The binder studied here, a nanobody, covers a surface of bacterial ribosomal protein uL24 made mostly of β-strands and their connecting loops, where charged and hydrophobic side chains lie close together.

Target sequence: MNIKKGMAVRVISGNSRGEEGKVLHVFPKKDRIIIEGVNLIKRHTRPSQDNPQGGIVEREGALHVSNVMVVHGGKPTRVGFKKLDDGTKIRVSKRTGEEIG

Starting nanobody sequence: QWQLVESGGGLVQAGGSLRLSCTASGFTFSDYTMGWYRQTAGNEREWVAAISYNGRTNYADSVKGRFTISRDNAKNTVYLQMNSLKPEDTAVYYCAAEVFDDDNPDNRKFYWGQGTPVTVSS

Structure prediction before any mutation:
């Protein structure tokens, strides 16, 4: 997964297109992420033994990573990997070649 | 084990104020969104306010402008300042930690405190 918690991202397609925020959580096996303040969904949840909370809750819905781009230096960028001389991999902007973090 | 302990509830006259506290242990408090919920007998538990691990706040329409959620990560504590209280604010108030469900990304799991009762008399 090229995106990790804490990265700034912009939504590039779908109903939340144009919105930006920081990644709150990554679901690597599902290729989905939660972006703070983006894709807010009101859901009527039913109480259960493991989750007694019911009623209407508004929280960020998950978005597929194909619908977002990382924002680096204030501009959207595709993310690549660069292997350093010691064998470690870093995330880099495919636009600038610079490390994203 | 995760623990959330609420305090600060009680009896207050309409128009008054209360400050609820919720102290957390057994997990890294600063990593989680925390929320306040309330419940009256026979009804669903109602969301009141949430504060993300980054400090972003969000409120239910019924409490906007009257309630303020805040957190102190050094004390593992989340607060709810309740001002201009009304009789309809009477409920048991619950603190919650929100956890992402890795198997079902559209859901949240919650860990709950025991609740602290608040009664607002007219």

Residues are numbered sequentially along each chain, rather than by an antibody convention. Every structure, and every gain, loss or lack of effect described here, is estimated by computation rather than measured.

## E98→R

In the binder's third complementarity-determining loop (CDR3), E98 rests against target R59 and forms a salt bridge with it. With arginine here, computed binding goes down. No reliable pose emerges, plausibly because attraction has become repulsion between positive charges.

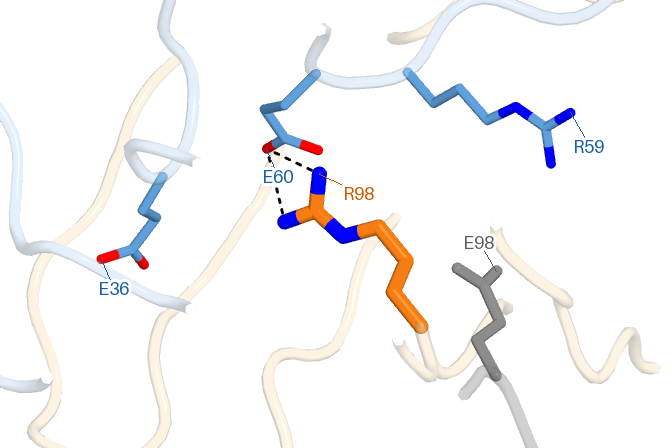
E98→R near target E36, R59 and E60, with the old side chain in gray, the new one in orange and target residues in blue. In every panel, a dashed line is a polar contact in that particular model; a bond that most other predictions lack is treated as absent in the text.

## N54→Y

N54, in CDR2, touches target E36 and hydrogen-bonds to it. Tyrosine is predicted to boost binding and is carried forward. It still touches E36, reaches target K22 and L24, and hydrogen-bonds to the backbone of G6. The ring probably helps by covering surface that asparagine cannot reach.

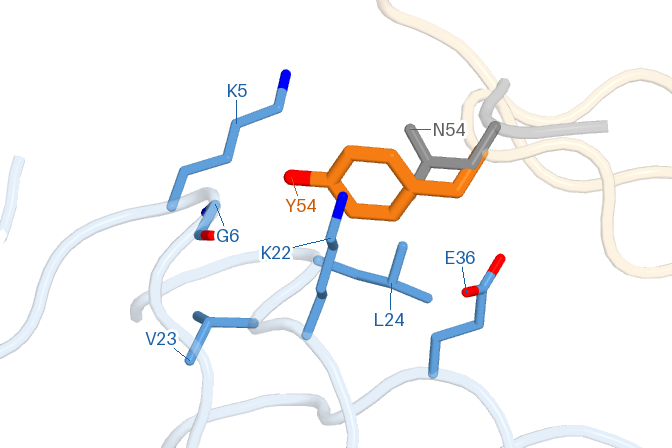
N54→Y with target G6, K22, L24 and E36.

## F100→N

In the best design so far, F100 of CDR3 lies against target L24, H25, F27 and I34. Predicted affinity is much lower with asparagine, and the binder cannot be placed with confidence. A small polar amide is probably a poor cover for this largely hydrophobic patch.

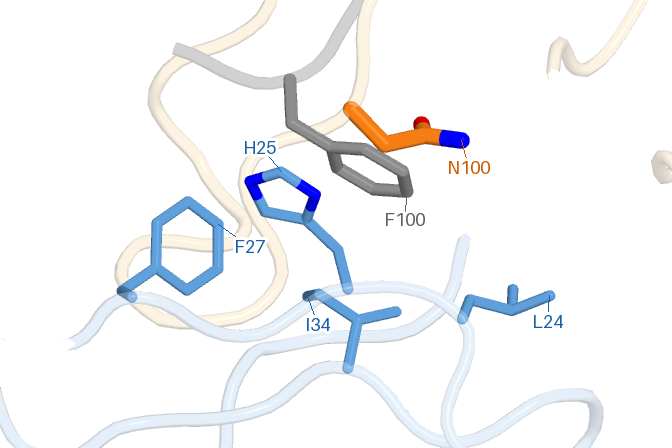
F100→N overlaid on the earlier pose, with target L24, H25, F27 and I34.

## D102→W

D102 in CDR3 hydrogen-bonds to target H25. Tryptophan is expected to hurt binding badly, and no dependable complex results. The bulky indole likely forfeits that bond and may crowd its neighbours.

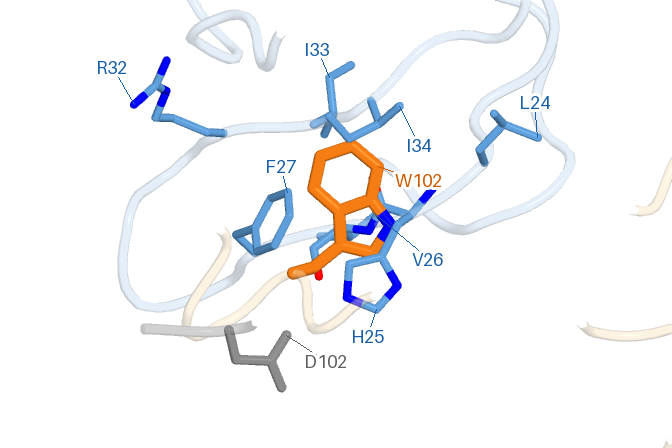
D102→W overlaid on the earlier pose, near target H25, F27 and I34.

## P105→W

Further along CDR3, P105 sits against target F27 and K30. Computed binding drops sharply with tryptophan. The pose is uncertain, so contacts offer no explanation, though the fused rings may be too large for this site.

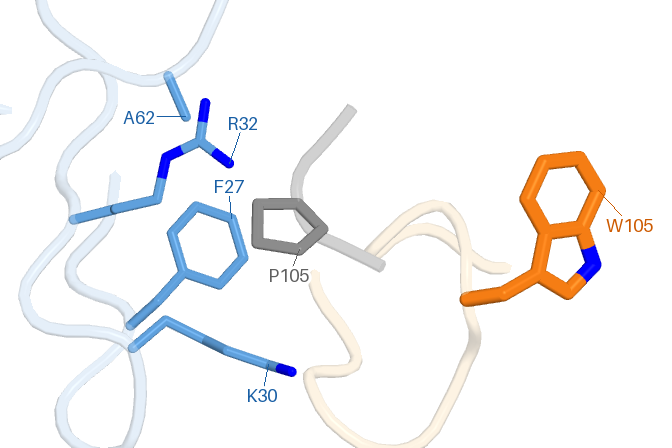
P105→W overlaid on the earlier pose, with target F27, K30, R32 and A62.

## D106→L

The adjacent binder residue, D106, forms salt bridges with target R32 and R43. Leucine is predicted to diminish binding greatly, leaving no well-defined pose. It is similar in shape to aspartate but nonpolar, which suggests that these arginines need a charged or polar partner.

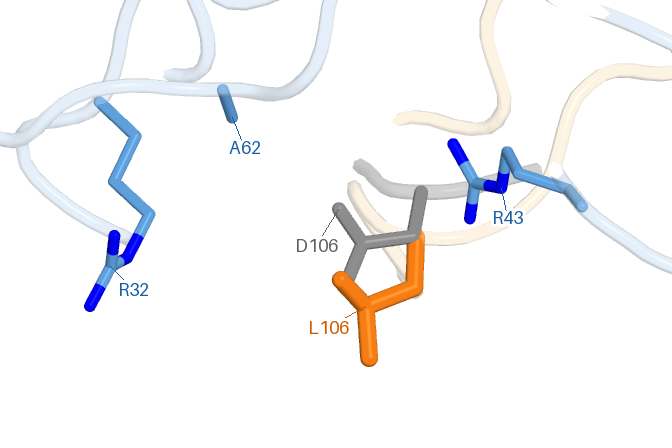
D106→L with target R32, R43 and A62.

## F110→H

Near the end of CDR3, F110 leans on N51 in a target loop. Predicted affinity is higher with histidine, which joins Y54 in the best design so far. H110 only grazes N51, so its contacts do not explain the gain. A more polar ring may simply suit these surroundings.

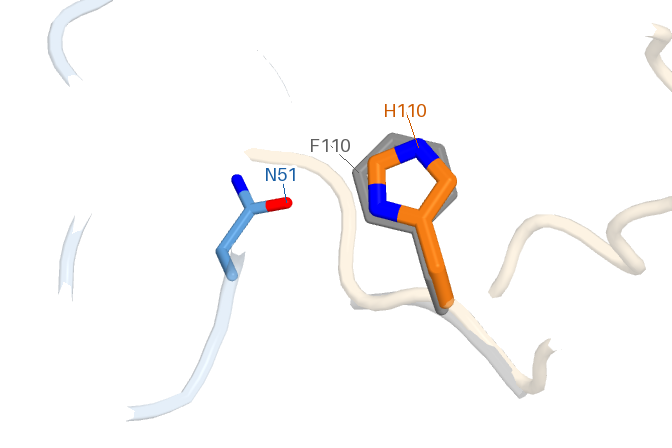
F110→H beside target N51.

## E98→N

This variant puts a neutral amide in place of binder E98, the salt-bridge partner of target R59. Computed binding goes down steeply, and no convincing pose is found. Since asparagine adds no positive charge, losing the acid or its reach appears damaging in itself.

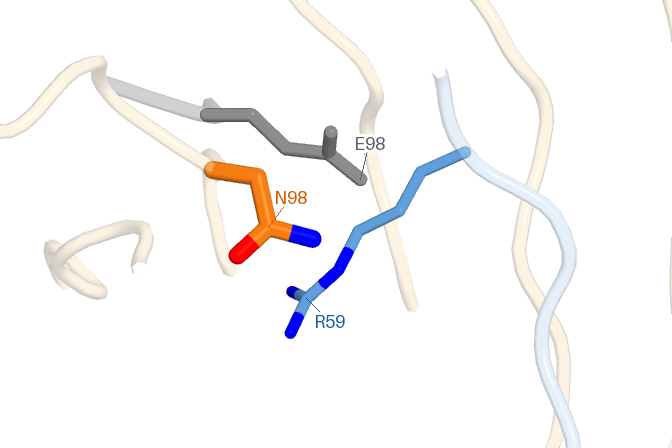
E98→N beside target R59.

## R56→S

R56 in CDR2 lies along target E36 and G37, with a backbone hydrogen bond to E36. Serine is expected to hurt binding considerably. It hydrogen-bonds to E36 but loses the packing, while in the framework R45 loses its backbone bond to target P52 and W47 parts from target V57 and E58. Despite some new contacts elsewhere, the binder seems less well seated without the long side chain.

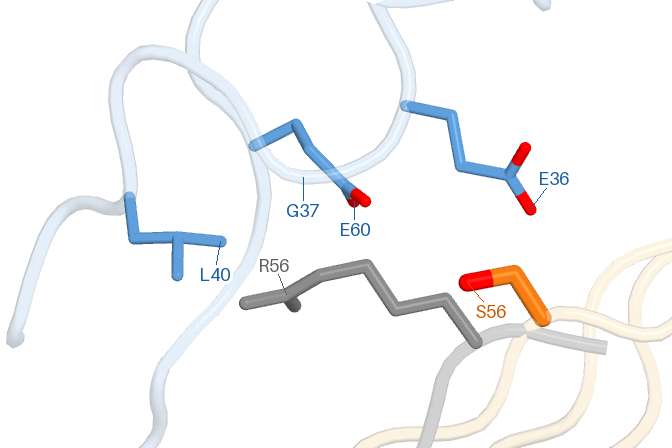
R56→S with target E36, G37, L40 and E60.

## F100→Y

Tyrosine adds a hydroxyl to binder F100, whose ring now contacts target H25, F27 and I34. Predicted affinity is lower. Y100 touches the same residues, so the cause is not evident, although partly burying a polar group could carry a cost.

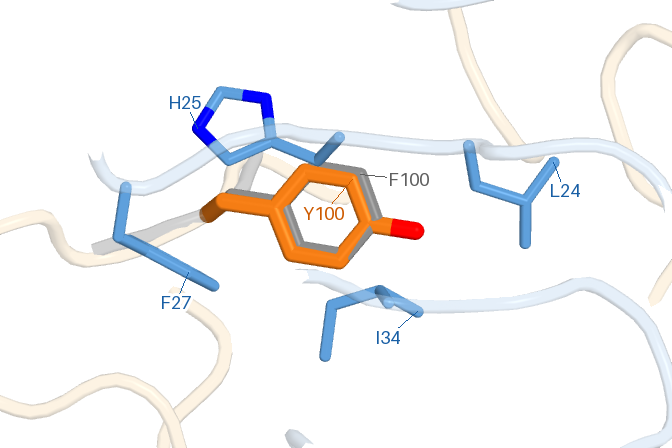
F100→Y with target L24, H25, F27 and I34.

## N58→H

N58 of CDR2 hydrogen-bonds to the backbone of target E58. With histidine, computed binding falls a long way. The ring merely brushes target E36 and G37, and framework Y37 and E44 lose contacts with target Q53, P47 and G55. A new salt bridge from binder R108 to target E60 apparently cannot make up for an amide positioned to meet the target strand.

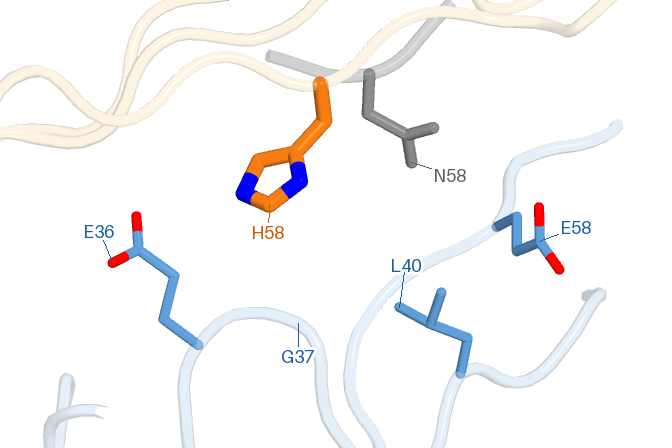
N58→H with target E36, G37, L40 and E58.

## Y54→N

Binder Y54 contacts target K22, L24 and E36 and bonds to the G6 backbone. Restoring the original asparagine, now alongside H110, is predicted to diminish binding severely. N54 holds no stable contact, the binder shifts, and framework Y37 loses its hydrogen bond to target R59. Tyrosine may therefore help fix the orientation of the whole nanobody.

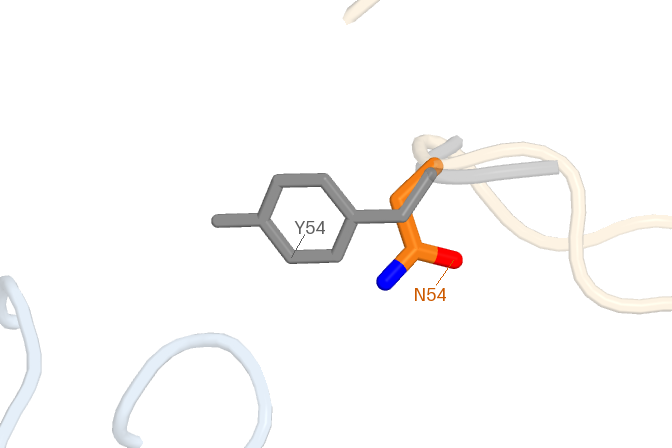
Y54→N, with the earlier binder overlaid on the variant's pose.

## R108→K

R108 in CDR3 hydrogen-bonds to the backbone of target E60. Lysine gives a far lower predicted affinity and no trustworthy pose. Because the charge is conserved, arginine's reach and flat hydrogen-bonding group are likely what matter.

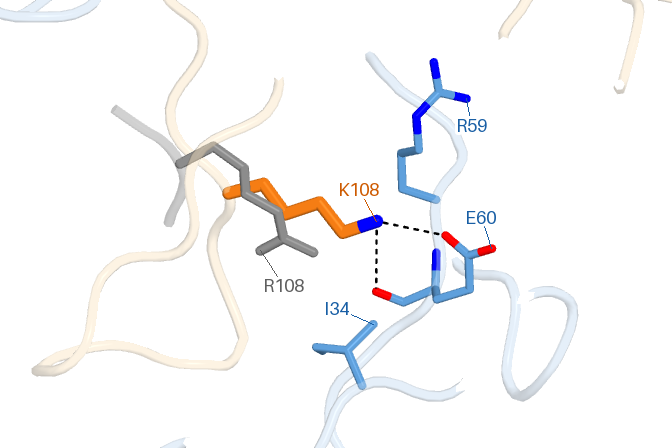
R108→K with target I34, R59 and E60.

## Y53→L

Y53 in CDR2 rests on target K5 and L24. Computed binding goes up with leucine, which is kept together with Y54 and H110. L53 touches only L24, and its neighbour Y54 gains contact with target V23, although binder D106 loses its salt bridge to target R32. The smaller hydrophobic residue may let Y54 settle closer to the strand.

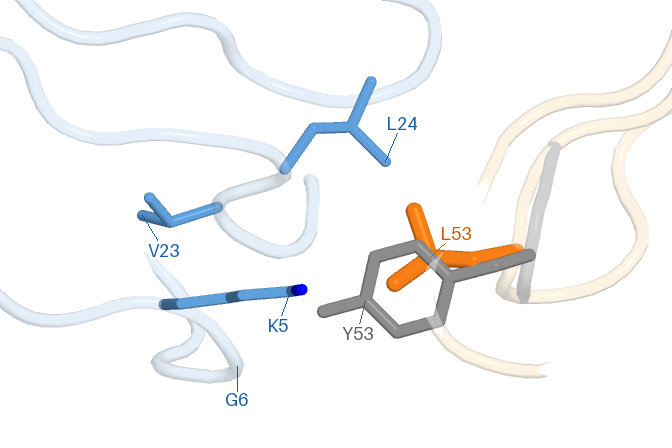
Y53→L with target K5, G6, V23 and L24.

## E98→R in the L53 background

Arginine again replaces binder E98, which still pairs with target R59 in the best design so far. The change is expected to hurt binding. This time a pose is available, in which R98 scarcely meets target V57 and R59, binder Y37 and W47 lose their contacts with R59, and binder R108 lies near its like charge. These rearrangements suggest that E98 balances a cluster of positive charge.

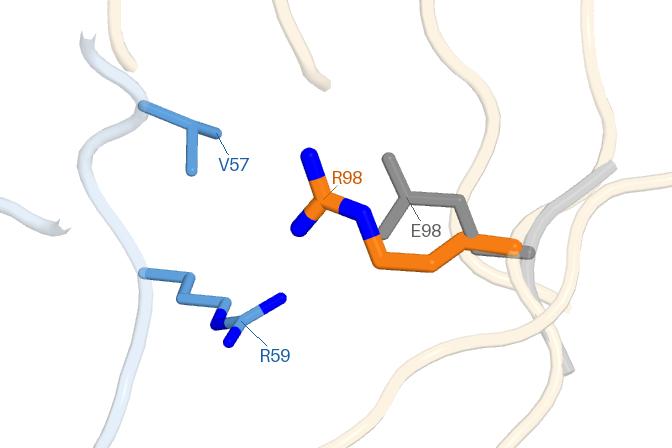
E98→R with target V57 and R59.

## R56→T

Threonine puts a short, branched side chain where binder R56 spans target E36 and G37. Predicted affinity is much lower. T56 touches and hydrogen-bonds to E36 but misses G37. CDR3 gains contacts, while the framework loses some with target P52, Q53 and R59. As with serine, a short hydroxyl-bearing residue seems unable to support the same seating.

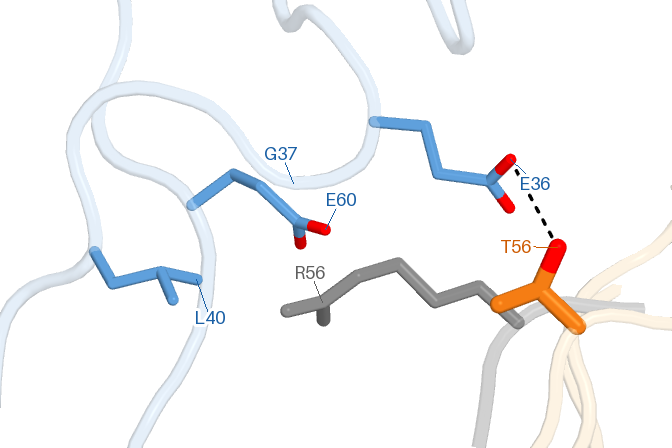
R56→T with target E36, G37, L40 and E60.

## P105→Y

Tyrosine replaces binder P105 next to target F27 and K30. Computed binding is essentially unchanged, and proline stays. Y105 keeps those contacts and extends to target R32 and A62. The site thus accepts a ring smaller than tryptophan's, but the added contact may only offset the loss of proline's rigidity.

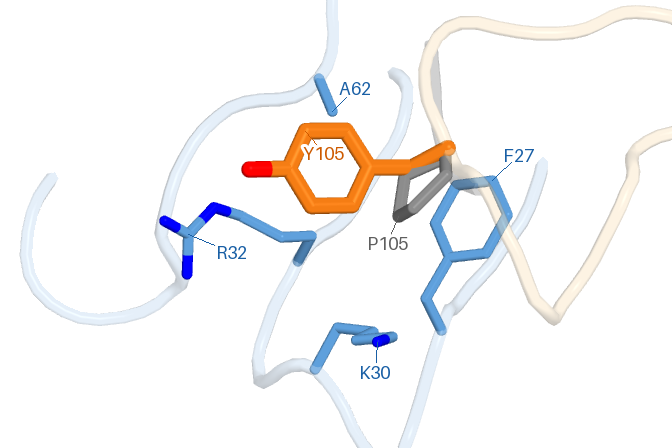
P105→Y with target F27, K30, R32 and A62.

## The resulting design

The best design overall carries Y53→L + N54→Y + F110→H. Its predicted affinity is much higher than that of the starting nanobody, and its interface is modelled with confidence.

Final sequence: QWQLVESGGGLVQAGGSLRLSCTASGFTFSDYTMGWYRQTAGNEREWVAAISLYGRTNYADSVKGRFTISRDNAKNTVYLQMNSLKPEDTAVYYCAAEVFDDDNPDNRKHYWGQGTPVTVSS

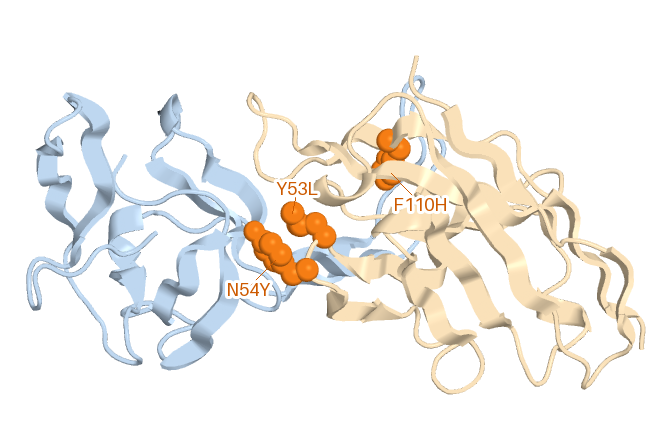
The final complex, with the target in pale blue, the binder in pale orange and the side chains of L53, Y54 and H110 as orange spheres.

In CDR2, the predictions favor leucine at position 53, against target L24, and tyrosine at 54, covering target K22 to L24 and E36 while bonding to the backbone of G6 and V23. They also favor the long R56 across target E36 and G37, and the amide of N58 at the backbone of target E58.

In CDR3, they favor acids at 98 and 106, facing target R59 and R43, and phenylalanine at 100 on target H25, F27 and I34. Binder D102 and R108 supply hydrogen bonds to target H25 and the E60 backbone. Histidine is preferred to phenylalanine at 110, while 105 accepts proline or tyrosine. Framework Y37, E44, R45, W47 and W112 line the target between P47 and R59, although no variant tests them.

For predicted binding, the changes to avoid are removing the CDR3 acids, adding polarity at 100, shortening the arginines at 56 and 108, returning to asparagine at 54, and placing histidine at 58 or tryptophan at 105.